Editing a minibinder against an IraD/Gp25-like protein

The target is an IraD/Gp25-like domain-containing protein from unclassified Candidatus Kentron, possibly a single domain of it.

Target sequence: MNAMSTAPPTGYDLSPNDWQPALDKGGVVEGVDDIDQCVRTILLTPKGADPHRPAFGSEIHDYVDWPPDRATPHLVRETVRALRAWEPRISEVDVVISHTMGHVTATIRWVPKGDVAARDTDVRLSQ

Starting binder: PIEVPFQGPSGRIESVPVPVLPGTTREEFLWAYLAALMKKRHESDDPEEREDLWQAIQRVKELLQ

The predicted pose of the binder on its target:
Amino acid sequence: MNAMSTAPPTGYDLSPNDWQPALDKGGVVEGVDDIDQCVRTILLTPKGADPHRPAFGSEIHDYVDWPPDRATPHLVRETVRALRAWEPRISEVDVVISHTMGHVTATIRWVPKGDVAARDTDVRLSQ
Amino acid sequence: PIEVPFQGPSGRIESVPVPVLPGTTREEFLWAYLAALMKKRHESDDPEEREDLWQAIQRVKELLQ
């Protein structure tokens, strides 16, 4: 019963513009929405949590409790590394870490390969 | 933090604050510098400043390869 990710994206779900069944809209899910979900999954999955792919995910969880000035460079590094390793459909990644009232949030600005328009994904890294 | 200066295509000399801790390695400094550049670019509404920061970001990413 312990699924590593609920309905994880696979190579099928990671292909831009691939047709797939839409569960809530009855249409085609666009590739950029799939990328957004994959970015969240990559960052929020600790390395080692998927026994079939122990290298999958990120090491951000090692640093979320560090003092903000010490944590930020490590959080940026691990986010950039994880996305470069596991999300090949993006060409640009900018990462901004926010420490507010004991919360750590990453704003990831990314650009799909072949596109110029940036998208933002906000991920809460800590509680 | 120290103010790290840079100059981009606009010709302006700009800077970002970078925390430097005791024992900081070259790689650790570069990641801290990259984080500061990305943060400032995210906050900027000035197209020239955004382009200057973009170019600085690419140079630092290249050094980290």
């Amino acid at each position: 019963m312990n699924a590593m990710s609920t309905a994880p994206p696979t190579g099928y779900d990671l292909s831009p513009n691939d047709w797939q069944p839409a569960l809530d809209k009855g249409g085609v899910v666009e590739g950029v929405d799939d990328i957004d979900q994959c970015v969240r999954t990559i960052l929020l999955t600790p390395k080692g949590a998927d026994p079939h792919r122990p290298a999958f995910g990120s090491e951000i969880h090692d640093y979320v409790d560090w003092p903000p000035d010490r944590a930020t460079p490590h959080l940026v590094r691990e986010t950039v590394r994880a996305l470069r390793a596991w999300e090949p459909r993006i060409s640009e990644v900018d990462v901004v870490i926010s420490h507010t009232m004991g919360h750590v949030t990453a704003t990831i600005r990314w650009v799909p390969k072949g596109d110029v328009a940036a998208r933002d994904t906000d991920v809460r890294l800590s509680q | 933090p120290i103010e790290v200066p840079f100059q981009g295509p606009s010709g302006r000399i700009e800077s970002v604050p970078v925390p430097v801790l005791p024992g900081t390695t070259r790689e650790e400094f570069l990641w801290a510098y990259l984080a500061a550049l990305m943060k400032k670019r995210h906050e900027s509404d000035d197209p020239e400043e955004r382009e200057d920061l973009w170019q600085a970001i690419q140079r630092v990413k290249e050094l980290l390869q």

Every structure here, and every verdict on binding, is computed rather than measured.

1. Q: Is the binder variant L21->P/E27->D a gain, a loss or neutral for binding? A: A predicted gain, so it becomes the parent sequence. In the binder's loop, proline rests against target R70 as leucine did. In helix 1, the shorter D27 gives up a salt bridge to target R81. Meanwhile binder E28 gains packing and a hydrogen bond with target H74, and binder H42 reaches target R109. Proline may steady the loop, but neither edit can be credited alone.

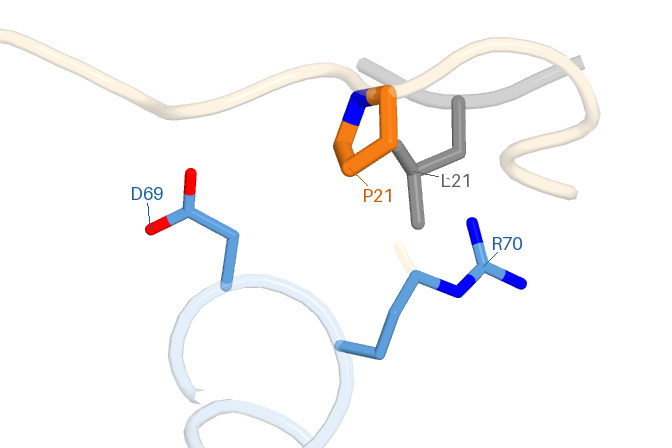
L21->P beside target D69 and R70, with the old side chain gray, the new one orange and target residues blue. The close-ups each come from a single predicted structure, whose polar contacts are dashed; the discussion ignores those that don't recur across predictions.

2. Q: Does W31->Y help or harm binding? A: It is predicted to harm it badly. In helix 1, W31 lies against target P73, V76 and R77; with tyrosine, the binder has no reliable placement. The smaller, more polar ring probably covers this largely nonpolar patch less well.

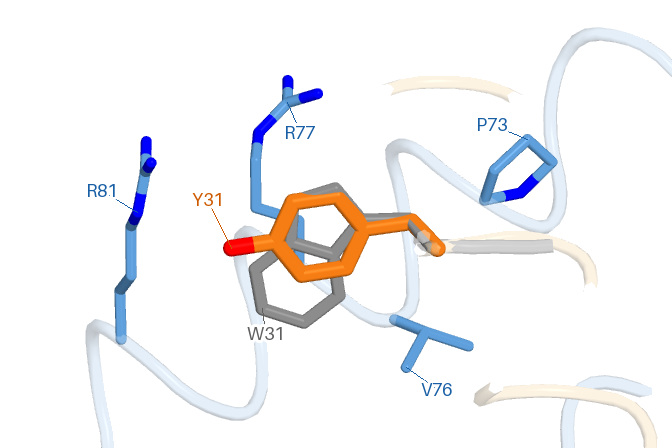
W31->Y laid onto the parent's pose, with target P73, V76, R77 and R81.

3. Q: Should M38->F/R41->L go into affinity maturation? A: No; it is expected to undermine binding severely. From helix 1, M38 packs against target strand residues D94 and V95, while R41 forms salt bridges with target E92 and D94. The variant cannot be docked confidently. A rigid ring may fit poorly, and leucine cannot pair with acids; either could be responsible.

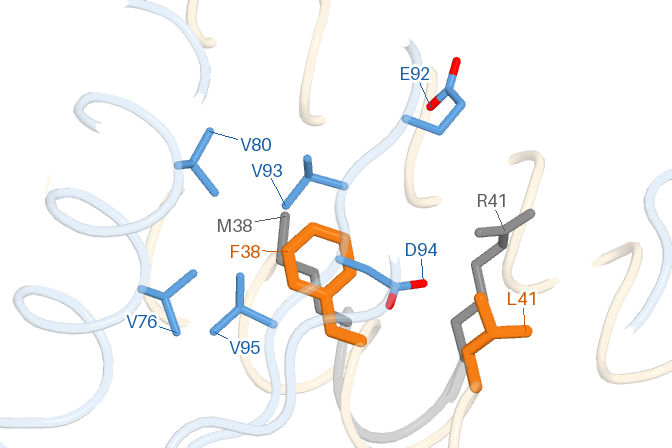
M38->F/R41->L near target E92, V93, D94 and V95.

4. Q: Could H42->F give a tighter hold on the target? A: Yes, a much tighter predicted hold, and the edit joins the parent sequence. Histidine in helix 1 contacts target V96 and R109. Phenylalanine keeps both, adds target T107 and D120, and comes with a backbone hydrogen bond to R109. A larger, nonpolar ring seems to suit the valine and the carbon-rich parts of these strand side chains.

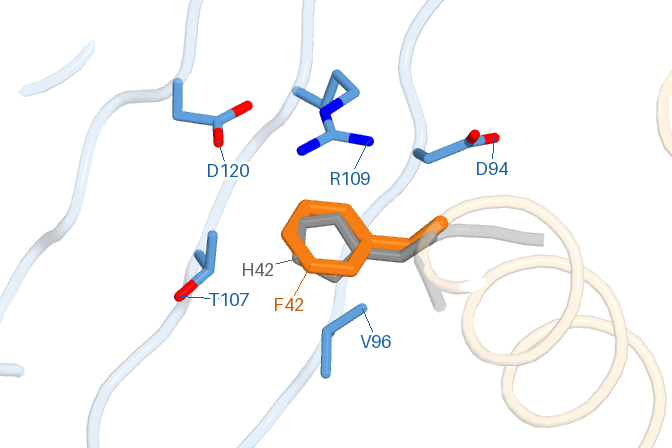
H42->F among target V96, T107, R109 and D120.

5. Q: Gain, loss or neutral: which describes W31->Y/A32->L? A: A large predicted loss. Y31 retains target P73 and R77 but loses V76 and V80. Next door, L32 adds target T72 to alanine's contact with P73. Binder P19 and A35 also let go of target D69 and V76, respectively. Since tyrosine fares badly alone, leucine's share is unclear.

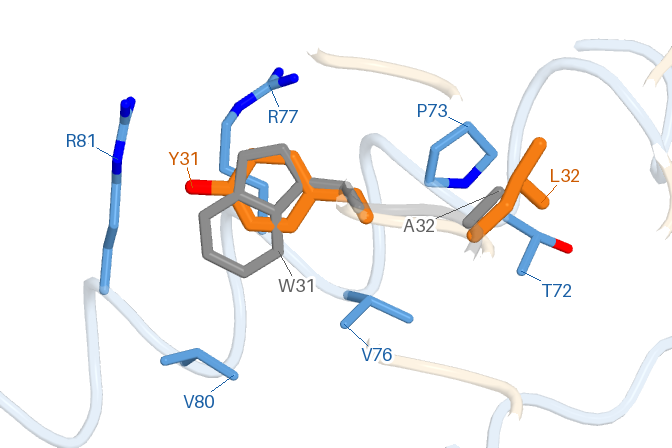
W31->Y/A32->L facing target T72, P73, V76, R77 and V80.

6. Q: Plainly, does P21->M help or harm? A: It does heavy harm to modelled binding. Proline sits against target R70, whereas methionine finds no lasting contact, and binder E28 loses its hydrogen bond to target H74. Proline's rigidity may help position both the loop and the nearby start of helix 1.

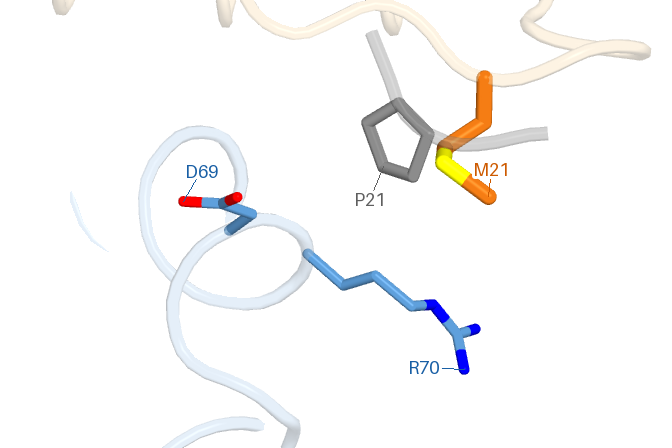
P21->M beside target D69 and R70.

7. Q: Does M38->H belong in a maturation round? A: No; predicted binding falls sharply. Methionine's packing on target D94 and V95 gives way to a complex with no dependable arrangement. Histidine, like the phenylalanine in step 3, is a stiff ring, which suggests that this spot prefers a flexible, nonpolar chain.

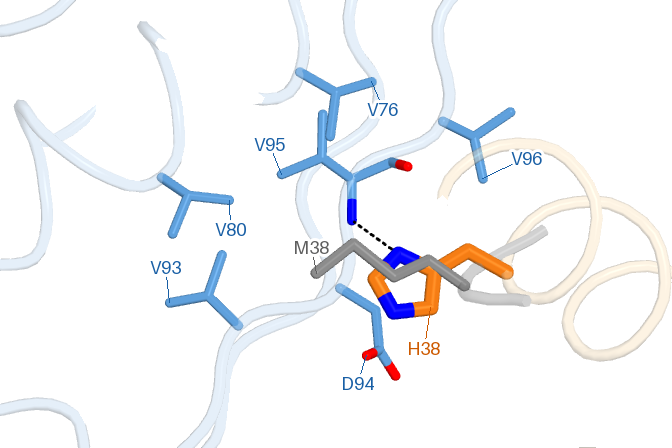
M38->H near target V93, D94, V95 and V96.

8. Q: Could R41->M/F42->L tighten the grip? A: No, the computed grip is far looser. The edits remove the charge that pairs with target E92 and D94, along with the ring covering target V96, T107, R109 and D120. No convincing binding position emerges, and the two effects cannot be separated.

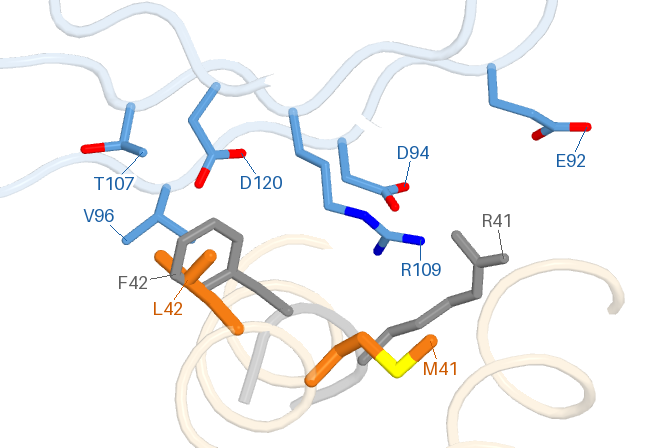
R41->M/F42->L with target E92, D94, V96, T107, R109 and D120.

9. Q: Is P21->L/W31->Y a gain, a loss or neutral? A: A large loss, by prediction. The parent has proline on target R70 and tryptophan across target P73, V76, R77 and V80, but the variant's placement is uncertain. Tyrosine could account for this by itself, so we learn little about restoring leucine.

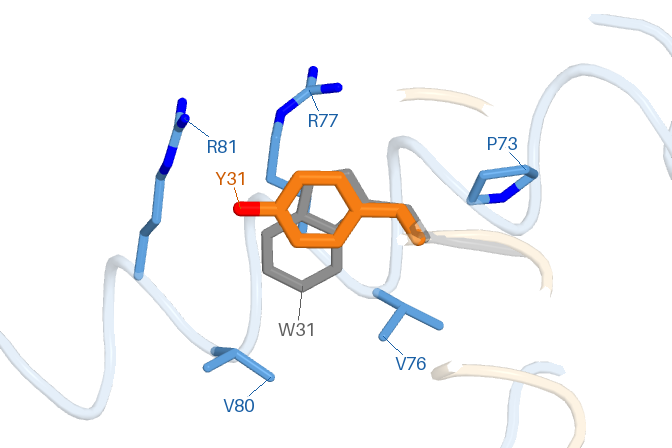
The W31->Y edit of this pair, with target P73, V76, R77 and V80.

10. Q: Does F42->M help or harm the binder? A: It harms predicted binding. Methionine keeps target V96, T107 and R109 and the backbone hydrogen bond, trading D120 for D94. With such similar partners, the difference may lie in shape: a flat ring probably covers them more snugly than a flexible chain.

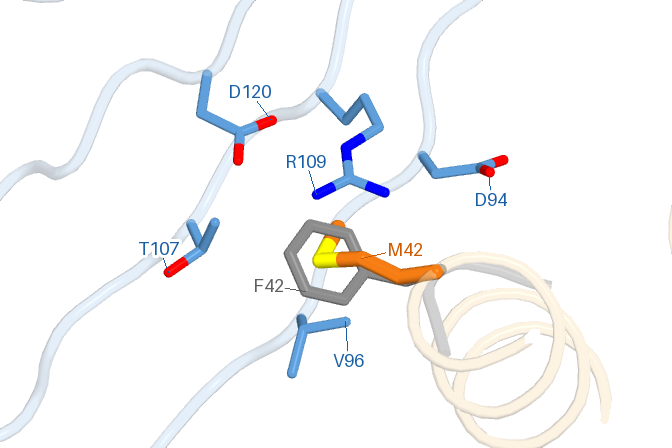
F42->M among target D94, V96, T107, R109 and D120.

11. Q: Should K39->Q be taken into maturation? A: No; it is predicted to weaken binding greatly. At this helix 1 position, both lysine and glutamine lean on target V96, so the contacts do not explain the drop. Lysine's charge or longer carbon chain might matter.

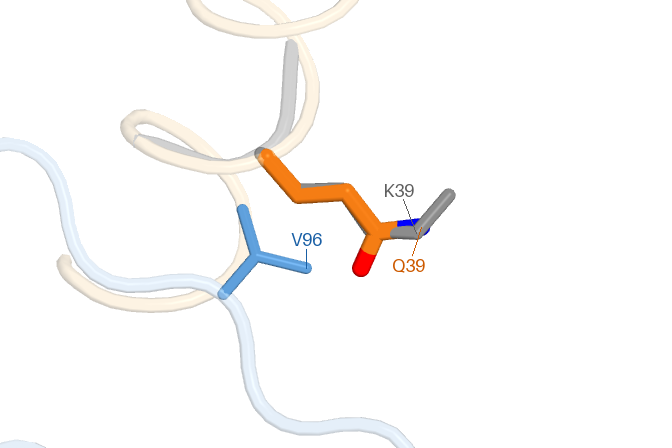
K39->Q next to target V96.

12. Q: Could A32->M make the binder hold more tightly? A: No, the modelled hold is looser. Alanine already meets target P73, and methionine finds no further partner. The extra bulk may be awkward where helix 1 passes close to the target.

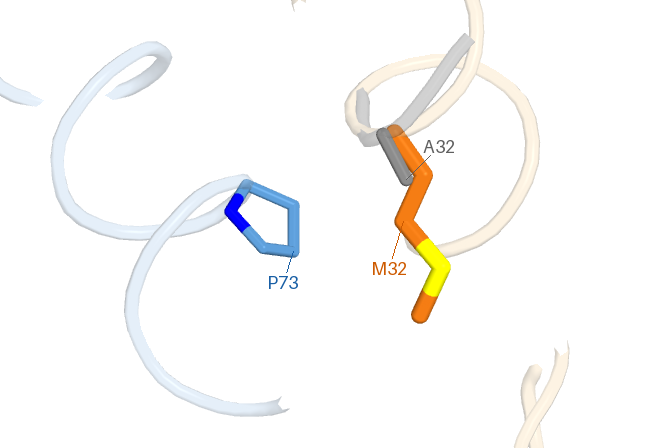
A32->M against target P73.

13. Q: Does A35->R/Q65->D count as gain, loss or neutral? A: A large computed loss. A35 in helix 1 sits against target V76, while Q65, at the binder's tip, has no stable partner. The variant lacks a trustworthy pose. Crowding a long, charged arginine against valine is the likelier cause, though it is not tested alone.

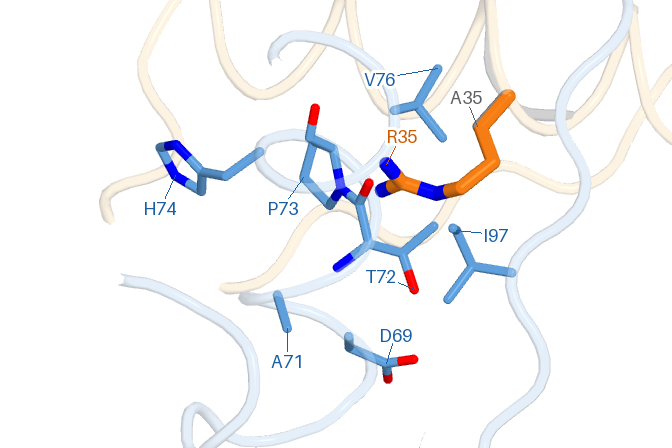
A35->R laid onto the parent's pose, near target T72, P73, H74 and V76.

14. Q: Is E28->D helpful or harmful? A: Very harmful to predicted binding. Early in helix 1, E28 forms a salt bridge with target R70 and both packs against and hydrogen-bonds to target H74. Aspartate only grazes target P73, H74 and R77. It has the same charge but, one carbon shorter, apparently lacks the reach.

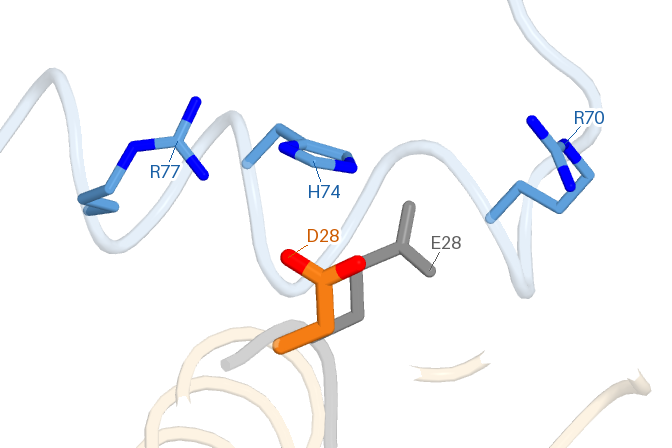
E28->D with target R70, H74 and R77.

15. Q: Should G23->Y enter the maturation round? A: No; binding is expected to suffer badly. Both glycine and tyrosine merely brush target R70 from the binder's loop, so contacts offer no explanation. The loop may need a backbone bend that glycine adopts most easily.

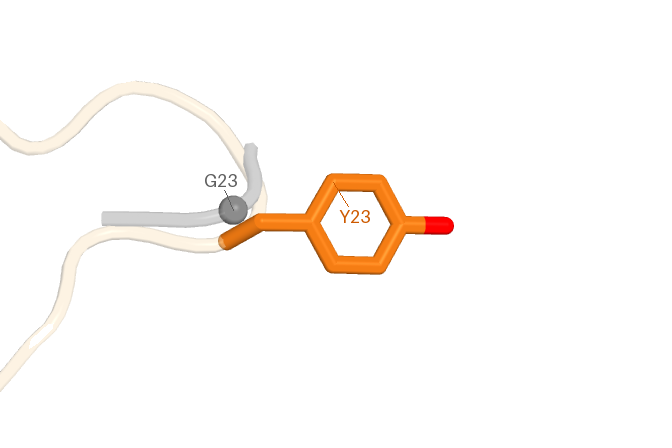
G23->Y, with no target residue close enough to be drawn.

16. Q: Could E28->S/Q65->E strengthen the hold? A: No, the predicted hold is much weaker. Short, neutral serine loses the links to target R70 and H74 and hardly reaches P73, while E65 only skims target R84. Given step 14, position 28 is the likelier source of the loss.

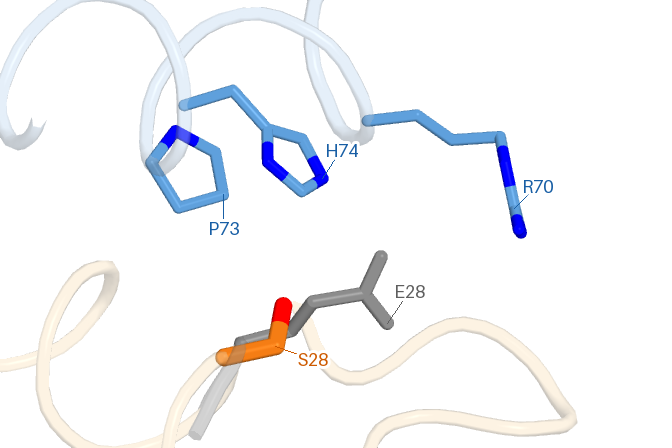
The E28->S edit of this pair, with target R70, P73 and H74.

17. Q: How should K61->Y be labelled: gain, loss or neutral? A: A predicted gain, and it enters the parent sequence. The parent's lysine, in helix 2, has no persistent target contact. Tyrosine packs against target V80 and R84. Its ring plausibly suits the valine and arginine's long side chain, while removing a positive charge near R84.

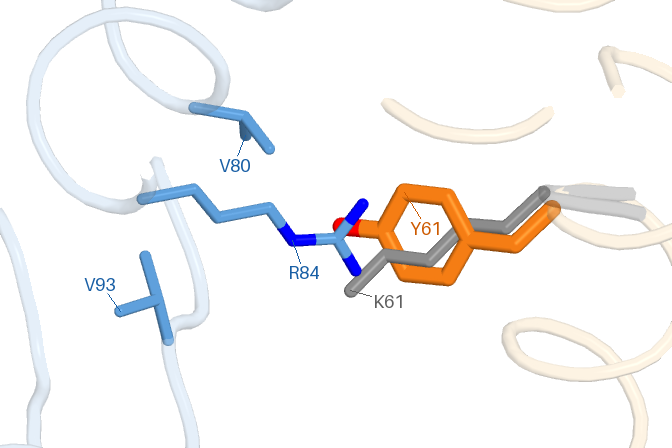
K61->Y near target V80, R84 and V93.

18. Q: Does E28->Q help or harm binding? A: It harms it greatly in the model. Glutamine loses the salt bridge to target R70 and the hydrogen bond to H74, only lightly touching P73 and H74. Binder P19 and W31 also slip off target D69 and V76, respectively. Glutamine has glutamate's length, so together with step 14 this suggests that both charge and reach matter.

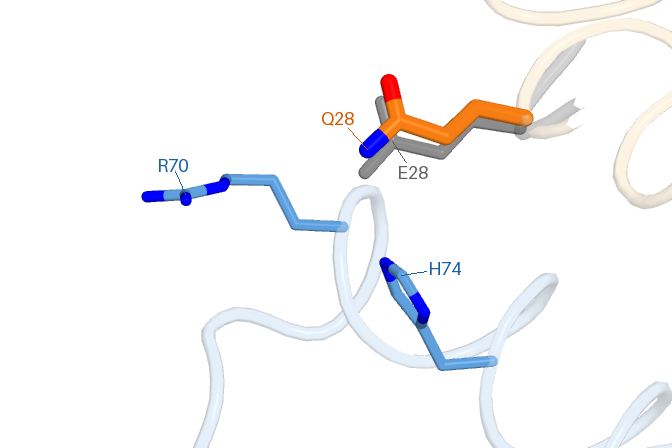
E28->Q beside target R70 and H74.

The best design comes from step 17 and carries L21->P/E27->D/H42->F/K61->Y. It is predicted to bind far better than the starting binder, with a confidently modelled interface.

Final binder: PIEVPFQGPSGRIESVPVPVPPGTTRDEFLWAYLAALMKKRFESDDPEEREDLWQAIQRVYELLQ

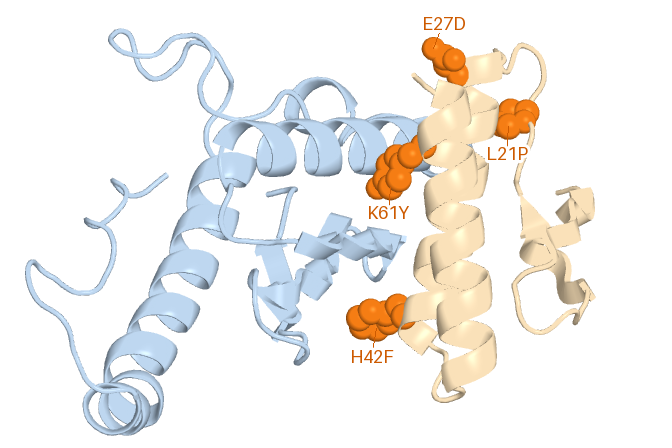
The whole final complex, with the target pale blue, the binder pale orange and side chains that differ from the start as orange spheres.

What does this target want from a binder? On its helical surface, the predictions favor a full-length acid, binder E28, for target R70 and H74, and the broad ring of binder W31 across target P73, V76, R77 and V80. They also favor a small residue at binder 32, probably another at 35, and tyrosine at 61 against target V80 and R84. In the binder's loop, they prefer G23 and P21, the latter finally resting on target D69.

Along the target's strands, they favor flexible binder M38 on target D94 and V95, binder K39 on target V96, and the nonpolar ring of binder F42 over target V96, T107 and R109. Binder R41 complements target E92 and D94, though it is never edited alone.

The predictions argue against shortening or neutralizing binder E28, shrinking W31, putting a ring at 38, swapping out K39 or the ring of F42, and adding bulk at 23, 32 or, less certainly, 35.